Shaping a nanobody against ParE

The target is the plasmid stabilization system protein ParE from Parabacteroides. The site is a helical surface and a neighbouring strand, with hydrophobic side chains set among charged ones. All structures and outcomes here are computed predictions, and no binding has been measured.

Target sequence: MNNGYNIEWSDQATLDFEEIVQFLFNIWGETIVRKFVRSVDNELIRISTFPYAFPASSLKTGIRRCVLSKFNTIYYQVKDQTIYIVTIHDNRSNPELLKKKL

Starting nanobody: QVQLQESGGGLVQAGGSLRLSCAASGTLFEFFAMGWYRQAPGKQREWVAGIGVFGQTNYADFVKGRFTISRDNAKNTVFLQMNSLKPEDTAVYYCNRARGRSADTDDPWGKGTQVTVSS

In silico complex, binder last:
């Protein structure tokens, strides 16, 4: 990421990513996992390039959201020259869980 | 699912350096965050450093700029460059799939590699 913004991952987002990868691998196999990982990588590039182009989340001031698919949304924060990945949320899960992660 | 083989440990004088390697087998290594851990005699295993799928790194405070984690996904290998070693760094070092900064996991551990730092 050489576009002027560093990307840092919270412990929660790291666990979220690993859970999604493990689930996709167990159910759908390697091809789907590769597609998911590539899609995350592409959106991280877009976030680092245009950090304010994605909508703000109404759930917490300073948090923005990038819809990855109908199943997952990246929640992040821009602070100085750093993009903090707060969580990669399962859009079908309990909304109260999301509020606690933000 | 991932099988792990640590190497590169040894006996070194305080202030010296070692480079640890972790060969991982199994599918999808490149899609998991990886970590280094250590266990000194009579102590609990503790997290040392982590590296994410996209190359993001983080470190325990006690290594404070002395250690560098890296990965080579083409070779399914994770490295730990350890500089300015202290006797307190004496431990068996393990790699594993990372789940945050915790050493608590149901994933199998490798045999580890012994690092001994003499004063």
């Amino acid at each position: 990421m050489n576009n002027g913004y560093n990307i840092e991952w919270s412990d929660q987002a790291t666990l979220d990513f690993e859970e999604i990868v493990q689930f996709l691998f167990n159910i759908w196999g390697e091809t789907i996992v590769r597609k998911f990982v590539r899609s995350v990588d592409n959106e991280l590039i877009r976030i680092s390039t245009f950090p304010y182009a994605f909508p703000a989340s109404s759930l917490k001031t300073g948090i923005r959201r990038c819809v990855l698919s109908k199943f997952n949304t990246i929640y992040y924060q821009v602070k100085d020259q750093t993009i903090y990945i707060v969580t990669i949320h399962d859009n079908r899960s309990n909304p109260e869980l999301l509020k606690k992660k933000l | 699912q991932v099988q792990l083989q640590e190497s590169g440990g040894g006996l070194v004088q305080a202030g010296g350096s070692l480079r640890l390697s972790c060969a991982a087998s199994g599918t999808l290594f490149e899609f998991f965050a990886m970590g280094w851990y250590r266990q000194a005699p009579g102590k609990q295993r503790e997290w040392v450093a982590g590296i994410g799928v996209f190359g993001q790194t983080n470190y325990a405070d006690f290594v404070k700029g002395r250690f560098t984690i890296s990965r080579d996904n083409a070779k399914n290998t994770v490295f730990l460059q350890m500089n300015s070693l202290k006797p307190e760094d004496t431990a068996v070092y393990y790699c594993n799939r990372a789940r945050g900064r915790s050493a608590d996991t149901d994933d199998p551990w490798g045999k580890g590699t012994q690092v001994t730092v003499s004063s």

Numbering runs sequentially along each chain, not by an antibody scheme. In the binder's CDR1 loop, Leu28, Phe31 and Phe32 lie against the target's helices, and Glu30 pairs with target Arg34. In CDR2, Val53, Phe54 and Gln56 gather around target Trp9 and Phe17. Each candidate makes its swaps in the reference, the best binder so far, and is compared with it.

The first candidate, A98Y, replaces a CDR3 alanine that grazes target Glu18. The swap is predicted to be beneficial and joins the reference. Tyr98 hydrogen-bonds to target Asp11 and rests against it and Thr14, while binder Arg97 and Arg99 gain salt bridges to target Glu18. The larger side chain probably reaches surface that alanine cannot.

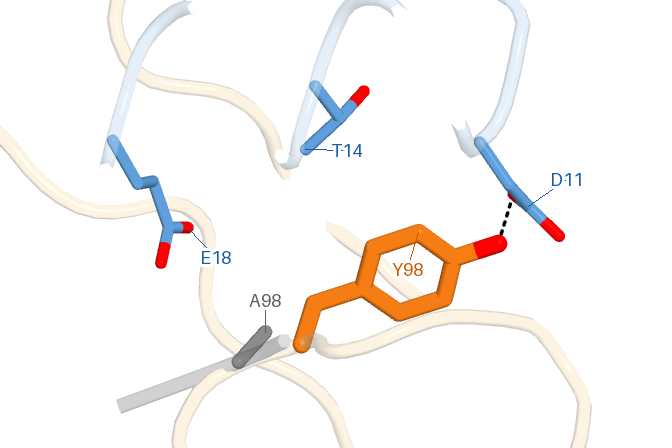
A98Y beside target Asp11, Thr14 and Glu18, with the old side chain gray, the new one orange and target residues blue. These views use one predicted model apiece and draw its polar contacts as dashes; the text counts only contacts that most of the models share.

F54Y adds a hydroxyl to a ring nestled among target Trp9, Phe17, Val37, Val40, Asp41 and Leu44. This is predicted to be deleterious. Tyrosine hydrogen-bonds to Asp41 but loses Val37, and the bond may not repay the cost of placing a polar group in mostly oily surroundings.

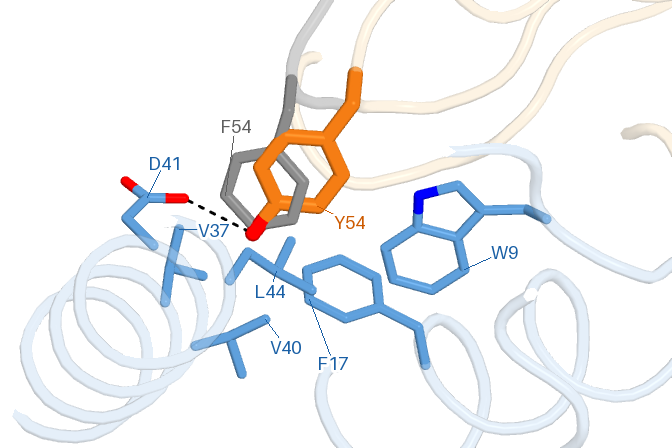
F54Y among target Trp9, Phe17, Val37, Val40, Asp41 and Leu44.

R97L replaces a CDR3 arginine that forms a salt bridge with target Glu18. The predicted effect is harmful. Leucine finds no lasting contact, suggesting that the charge pairing matters in this reference.

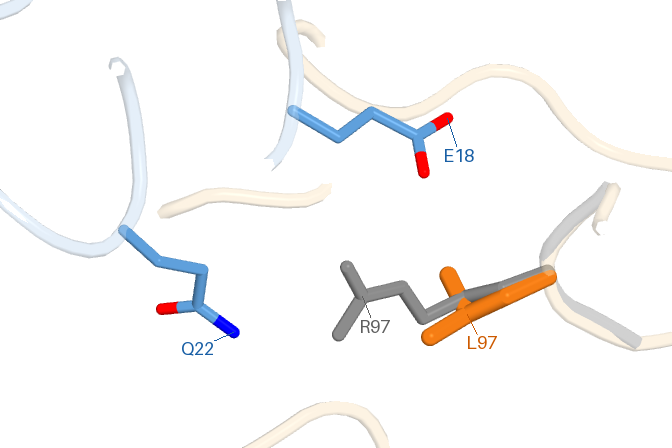
R97L near target Glu18 and Gln22.

R101L changes another CDR3 arginine, which brushes target Asp11. It is predicted to be neutral, and the reference keeps arginine. Leucine makes no stable contact, but there is apparently little to lose here.

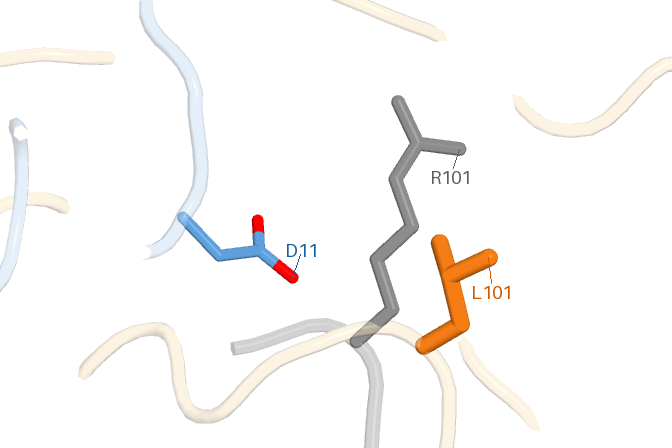
R101L near target Asp11.

Y98M exchanges the tyrosine that bonds to target Asp11 and lies against Thr14. The change is predicted to be damaging. Methionine only skims target Thr14 and Glu18, and binder Arg97 loses its salt bridge. A flexible nonpolar chain seems a poor substitute for the ring and its hydroxyl.

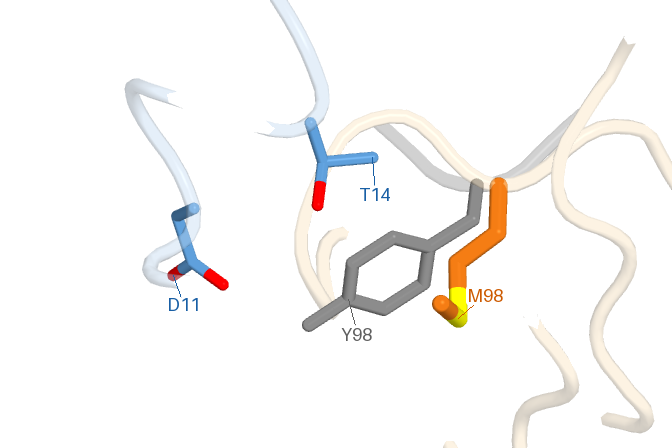
Y98M beside target Asp11 and Thr14.

A33T+V53P alters a CDR1 alanine whose backbone hydrogen-bonds to target Glu18 and a CDR2 valine resting on target Phe17. Together the swaps are predicted to be advantageous, and both are kept. Thr33 retains the backbone bond and adds contact with target Thr14, while Pro53 stays on Phe17. Binder Leu28 gains target Val21, and binder Arg99 loses its salt bridge. Threonine may fill space and proline may stiffen the loop, but neither can be credited separately.

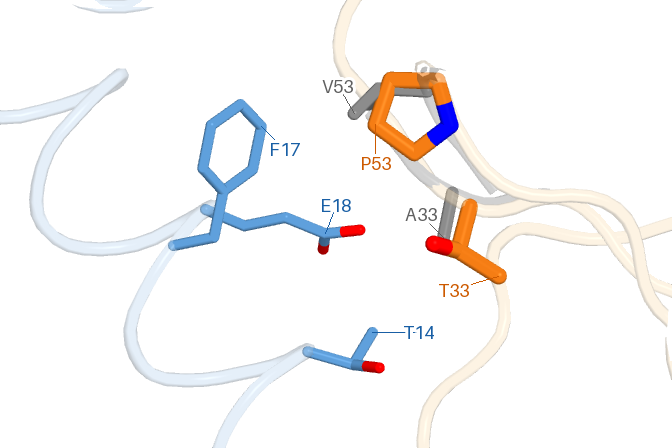
A33T+V53P with target Thr14, Phe17 and Glu18.

G52N puts a side chain on a CDR2 glycine that has no consistent target contact. Predicted to be helpful, it enters the reference. Asn52 merely grazes target Thr14, but the nanobody shifts: its Phe31 gains target Phe17, and its Phe32 gains Val21 and Gln22. Meanwhile its Thr33 leaves target Thr14, and its Phe54 leaves Val37 and Val40. The benefit may come from this reseating more than from asparagine's own contact.

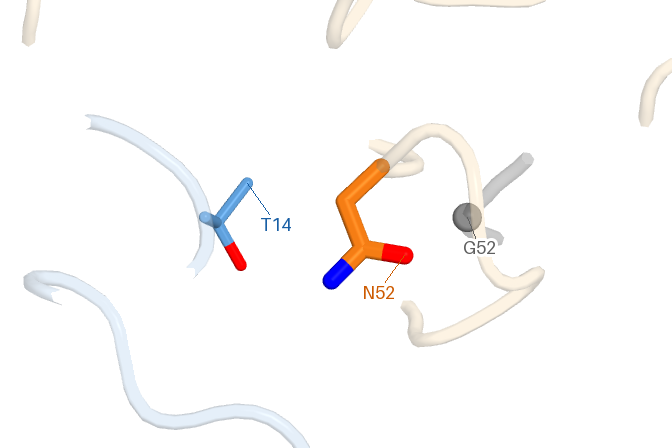
G52N beside target Thr14.

F32L replaces a CDR1 ring lying across target Glu18, Val21 and Gln22. The swap is predicted to be harmful. Leucine keeps only faint contact with Glu18 and Gln22, probably because it is too small to span this stretch of helix.

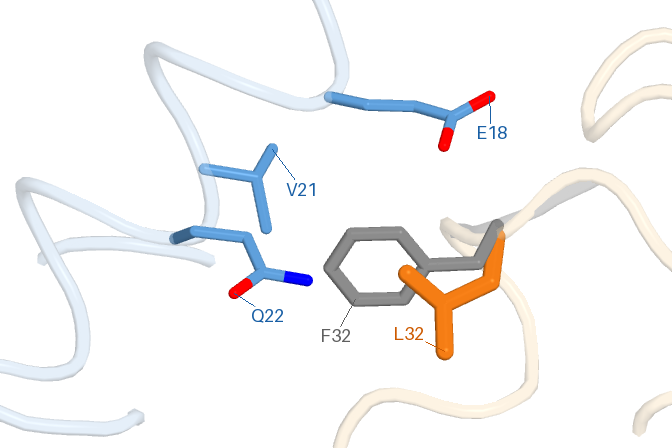
F32L with target Glu18, Val21 and Gln22.

L28E changes the CDR1 leucine that sits against target Phe25 and Val33. A deleterious effect is predicted. Glutamate keeps only Phe25, and the binder moves. Its Phe31 trades target Phe17 and Val21 for Glu30, its Phe32 loses Glu18, and its Thr33 settles against Thr14 and Glu18. A charge likely suits this hydrophobic patch poorly.

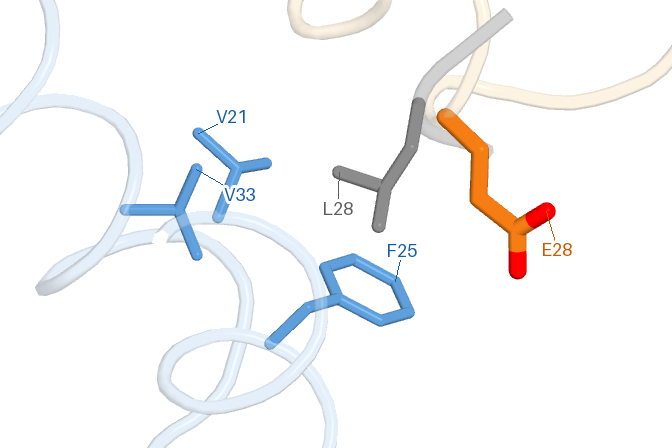
L28E with target Val21, Phe25 and Val33.

N52H+F54N replaces the asparagine near target Thr14 and the phenylalanine now resting on target Trp9, Thr14 and Phe17. The pair is predicted to be severely damaging. His52 reaches Trp9, but Asn54 only brushes target Ile7 and Trp9. Binder Phe31 and Phe32 lose contacts, although Arg97 and Tyr98 regain bonds that had lapsed in the reference. Losing the ring at 54 is a plausible cause, though the swaps are not separated.

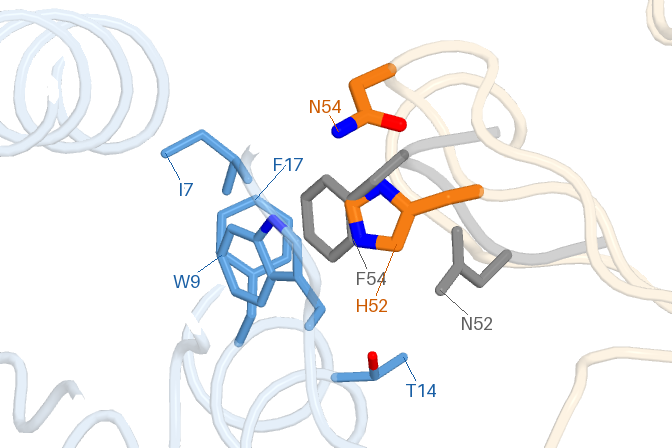
N52H+F54N with target Ile7, Trp9, Thr14 and Phe17.

L28M+F54I changes the leucine on target Phe25 and Val33 along with that same phenylalanine. This candidate is predicted to be strongly deleterious. Met28 keeps those partners and adds target Val21, whereas Ile54 holds only target Trp9, and binder Phe32 loses Gln22. The contacts point toward position 54, without clearing methionine.

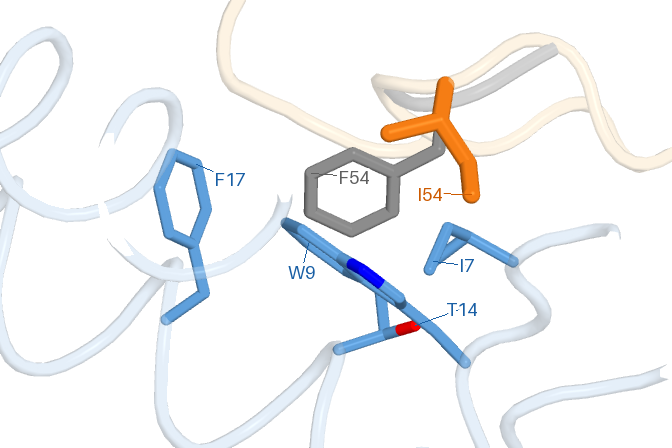
F54I with target Ile7, Trp9, Thr14 and Phe17.

F54Y returns in the current reference, where the ring meets target Trp9, Thr14 and Phe17. Again it is predicted to be harmful. Tyrosine keeps the aromatic partners, trades Thr14 for target Leu44 and hydrogen-bonds to Asp41. As before, taking the hydroxyl out of water may cost more than the bond returns.

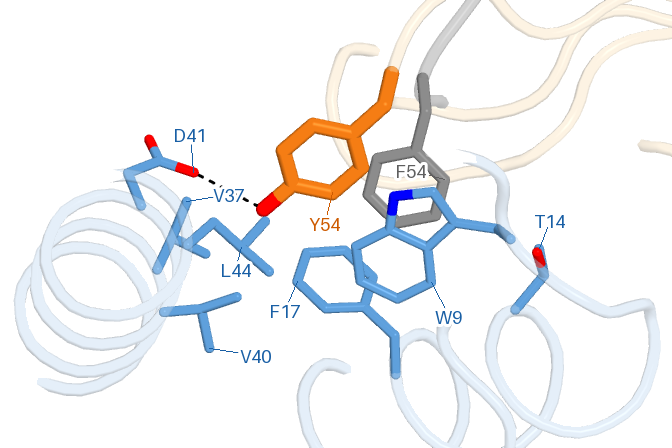
F54Y with target residues including Trp9, Thr14, Phe17, Asp41 and Leu44.

F31Y adds a hydroxyl to the CDR1 ring that contacts target Phe17, Val21, Val33, Arg34 and Val37. It is predicted to be tolerated, with no clear gain, so Phe31 stays. Tyrosine preserves the hydrophobic contacts and hydrogen-bonds to Arg34, which perhaps just offsets the added polarity.

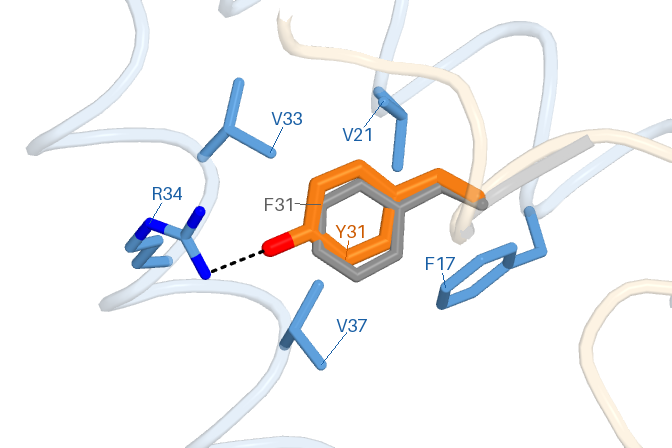
F31Y among target Phe17, Val21, Val33, Arg34 and Val37.

F54L puts an aliphatic side chain in place of the ring on target Trp9, Thr14 and Phe17. This swap is predicted to be very damaging. No reliable binding arrangement emerges, so contacts cannot explain the result, but hydrophobicity alone appears insufficient here.

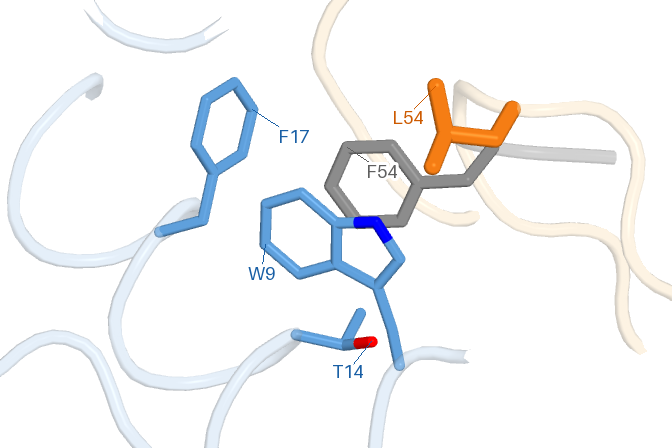
F54L with target Trp9, Thr14 and Phe17.

T33I replaces a threonine that now hydrogen-bonds to target Glu18 through both backbone and side chain. The effect is predicted to be strongly harmful. Isoleucine lies against target Thr14 and Phe17 but makes neither bond. Binder Leu28 and Phe54 gain contacts while Phe31 and Phe32 lose some, suggesting that the polar link helps position CDR1.

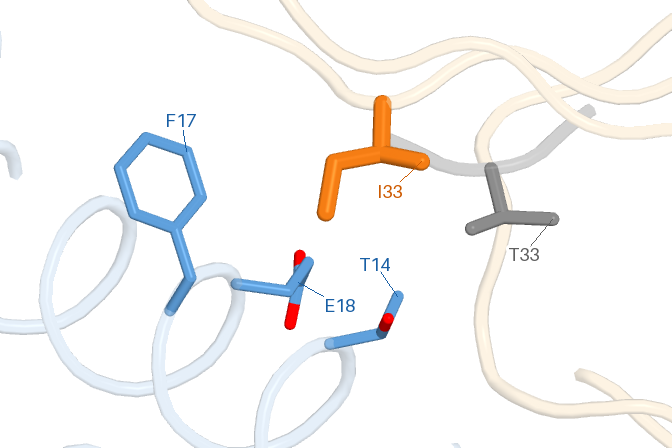
T33I with target Thr14, Phe17 and Glu18.

T33R+N52L changes the threonine bonded to target Glu18 and the asparagine grazing target Thr14. The combination is predicted to be highly deleterious. Arg33 keeps the backbone bond, forms a salt bridge with Glu18 and touches target Thr14 and Leu15, while Leu52 also meets Thr14. Binder Pro53 and Arg97 gain contacts too, yet Phe32 loses target Val21 and Gln22, and Phe54 loses Thr14. Either swap may be displacing these rings.

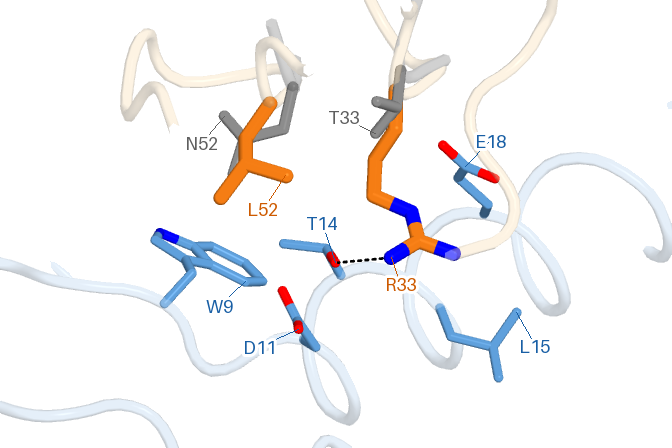
T33R+N52L with target Trp9, Asp11, Thr14, Leu15 and Glu18.

F54H substitutes histidine for the phenylalanine on target Trp9, Thr14 and Phe17. It is predicted to be harmful, though less so than leucine. Histidine keeps Trp9 and Phe17 but loses Thr14, so a smaller, more polar ring seems to do only part of the job.

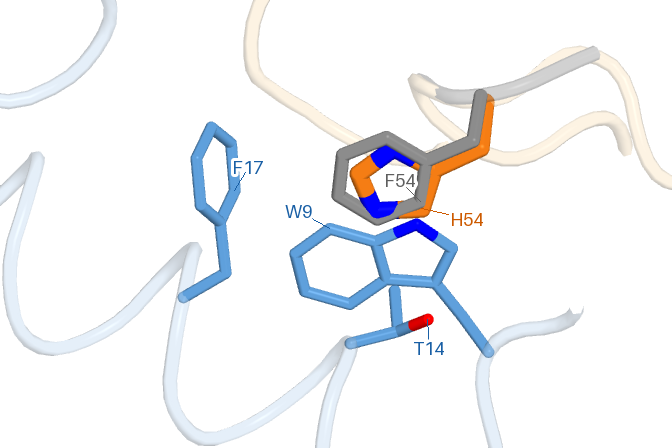
F54H with target Trp9, Thr14 and Phe17.

The best design overall carries A33T+G52N+V53P+A98Y. It is predicted to be far better than the start, with a confidently modelled interface.

Final nanobody: QVQLQESGGGLVQAGGSLRLSCAASGTLFEFFTMGWYRQAPGKQREWVAGINPFGQTNYADFVKGRFTISRDNAKNTVFLQMNSLKPEDTAVYYCNRYRGRSADTDDPWGKGTQVTVSS

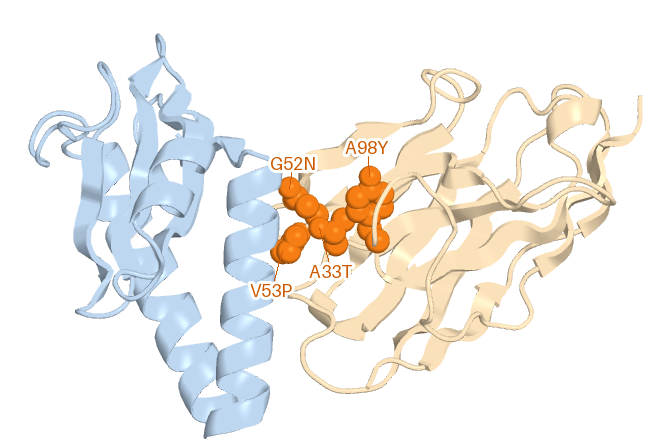
The final complex, with the target pale blue, the binder pale orange and side chains that differ from the start as orange spheres.

The predictions favor a binder whose interface is carried by CDR1 and CDR2. Position 54 does best with phenylalanine against target Trp9 and Phe17. Position 31 accepts phenylalanine or tyrosine, position 32 prefers its ring to leucine, and position 28 suits a hydrophobic side chain beside target Phe25 and Val33. Position 33 favors a small residue that hydrogen-bonds to target Glu18, with threonine favored alongside Pro53, and asparagine is preferred to glycine at 52. Binder Glu30 and Gln56 supply polar links to target Arg34 and the Trp9 backbone, though neither is varied. In CDR3, Arg97 and Tyr98 are favored where tested, but have no steady contacts in the final model.

The predictions argue against a negative charge at 28, a bulky replacement at 33 and every tested substitute at 54. They also caution against adding a hydrogen bond or salt bridge at the expense of the aromatic packing.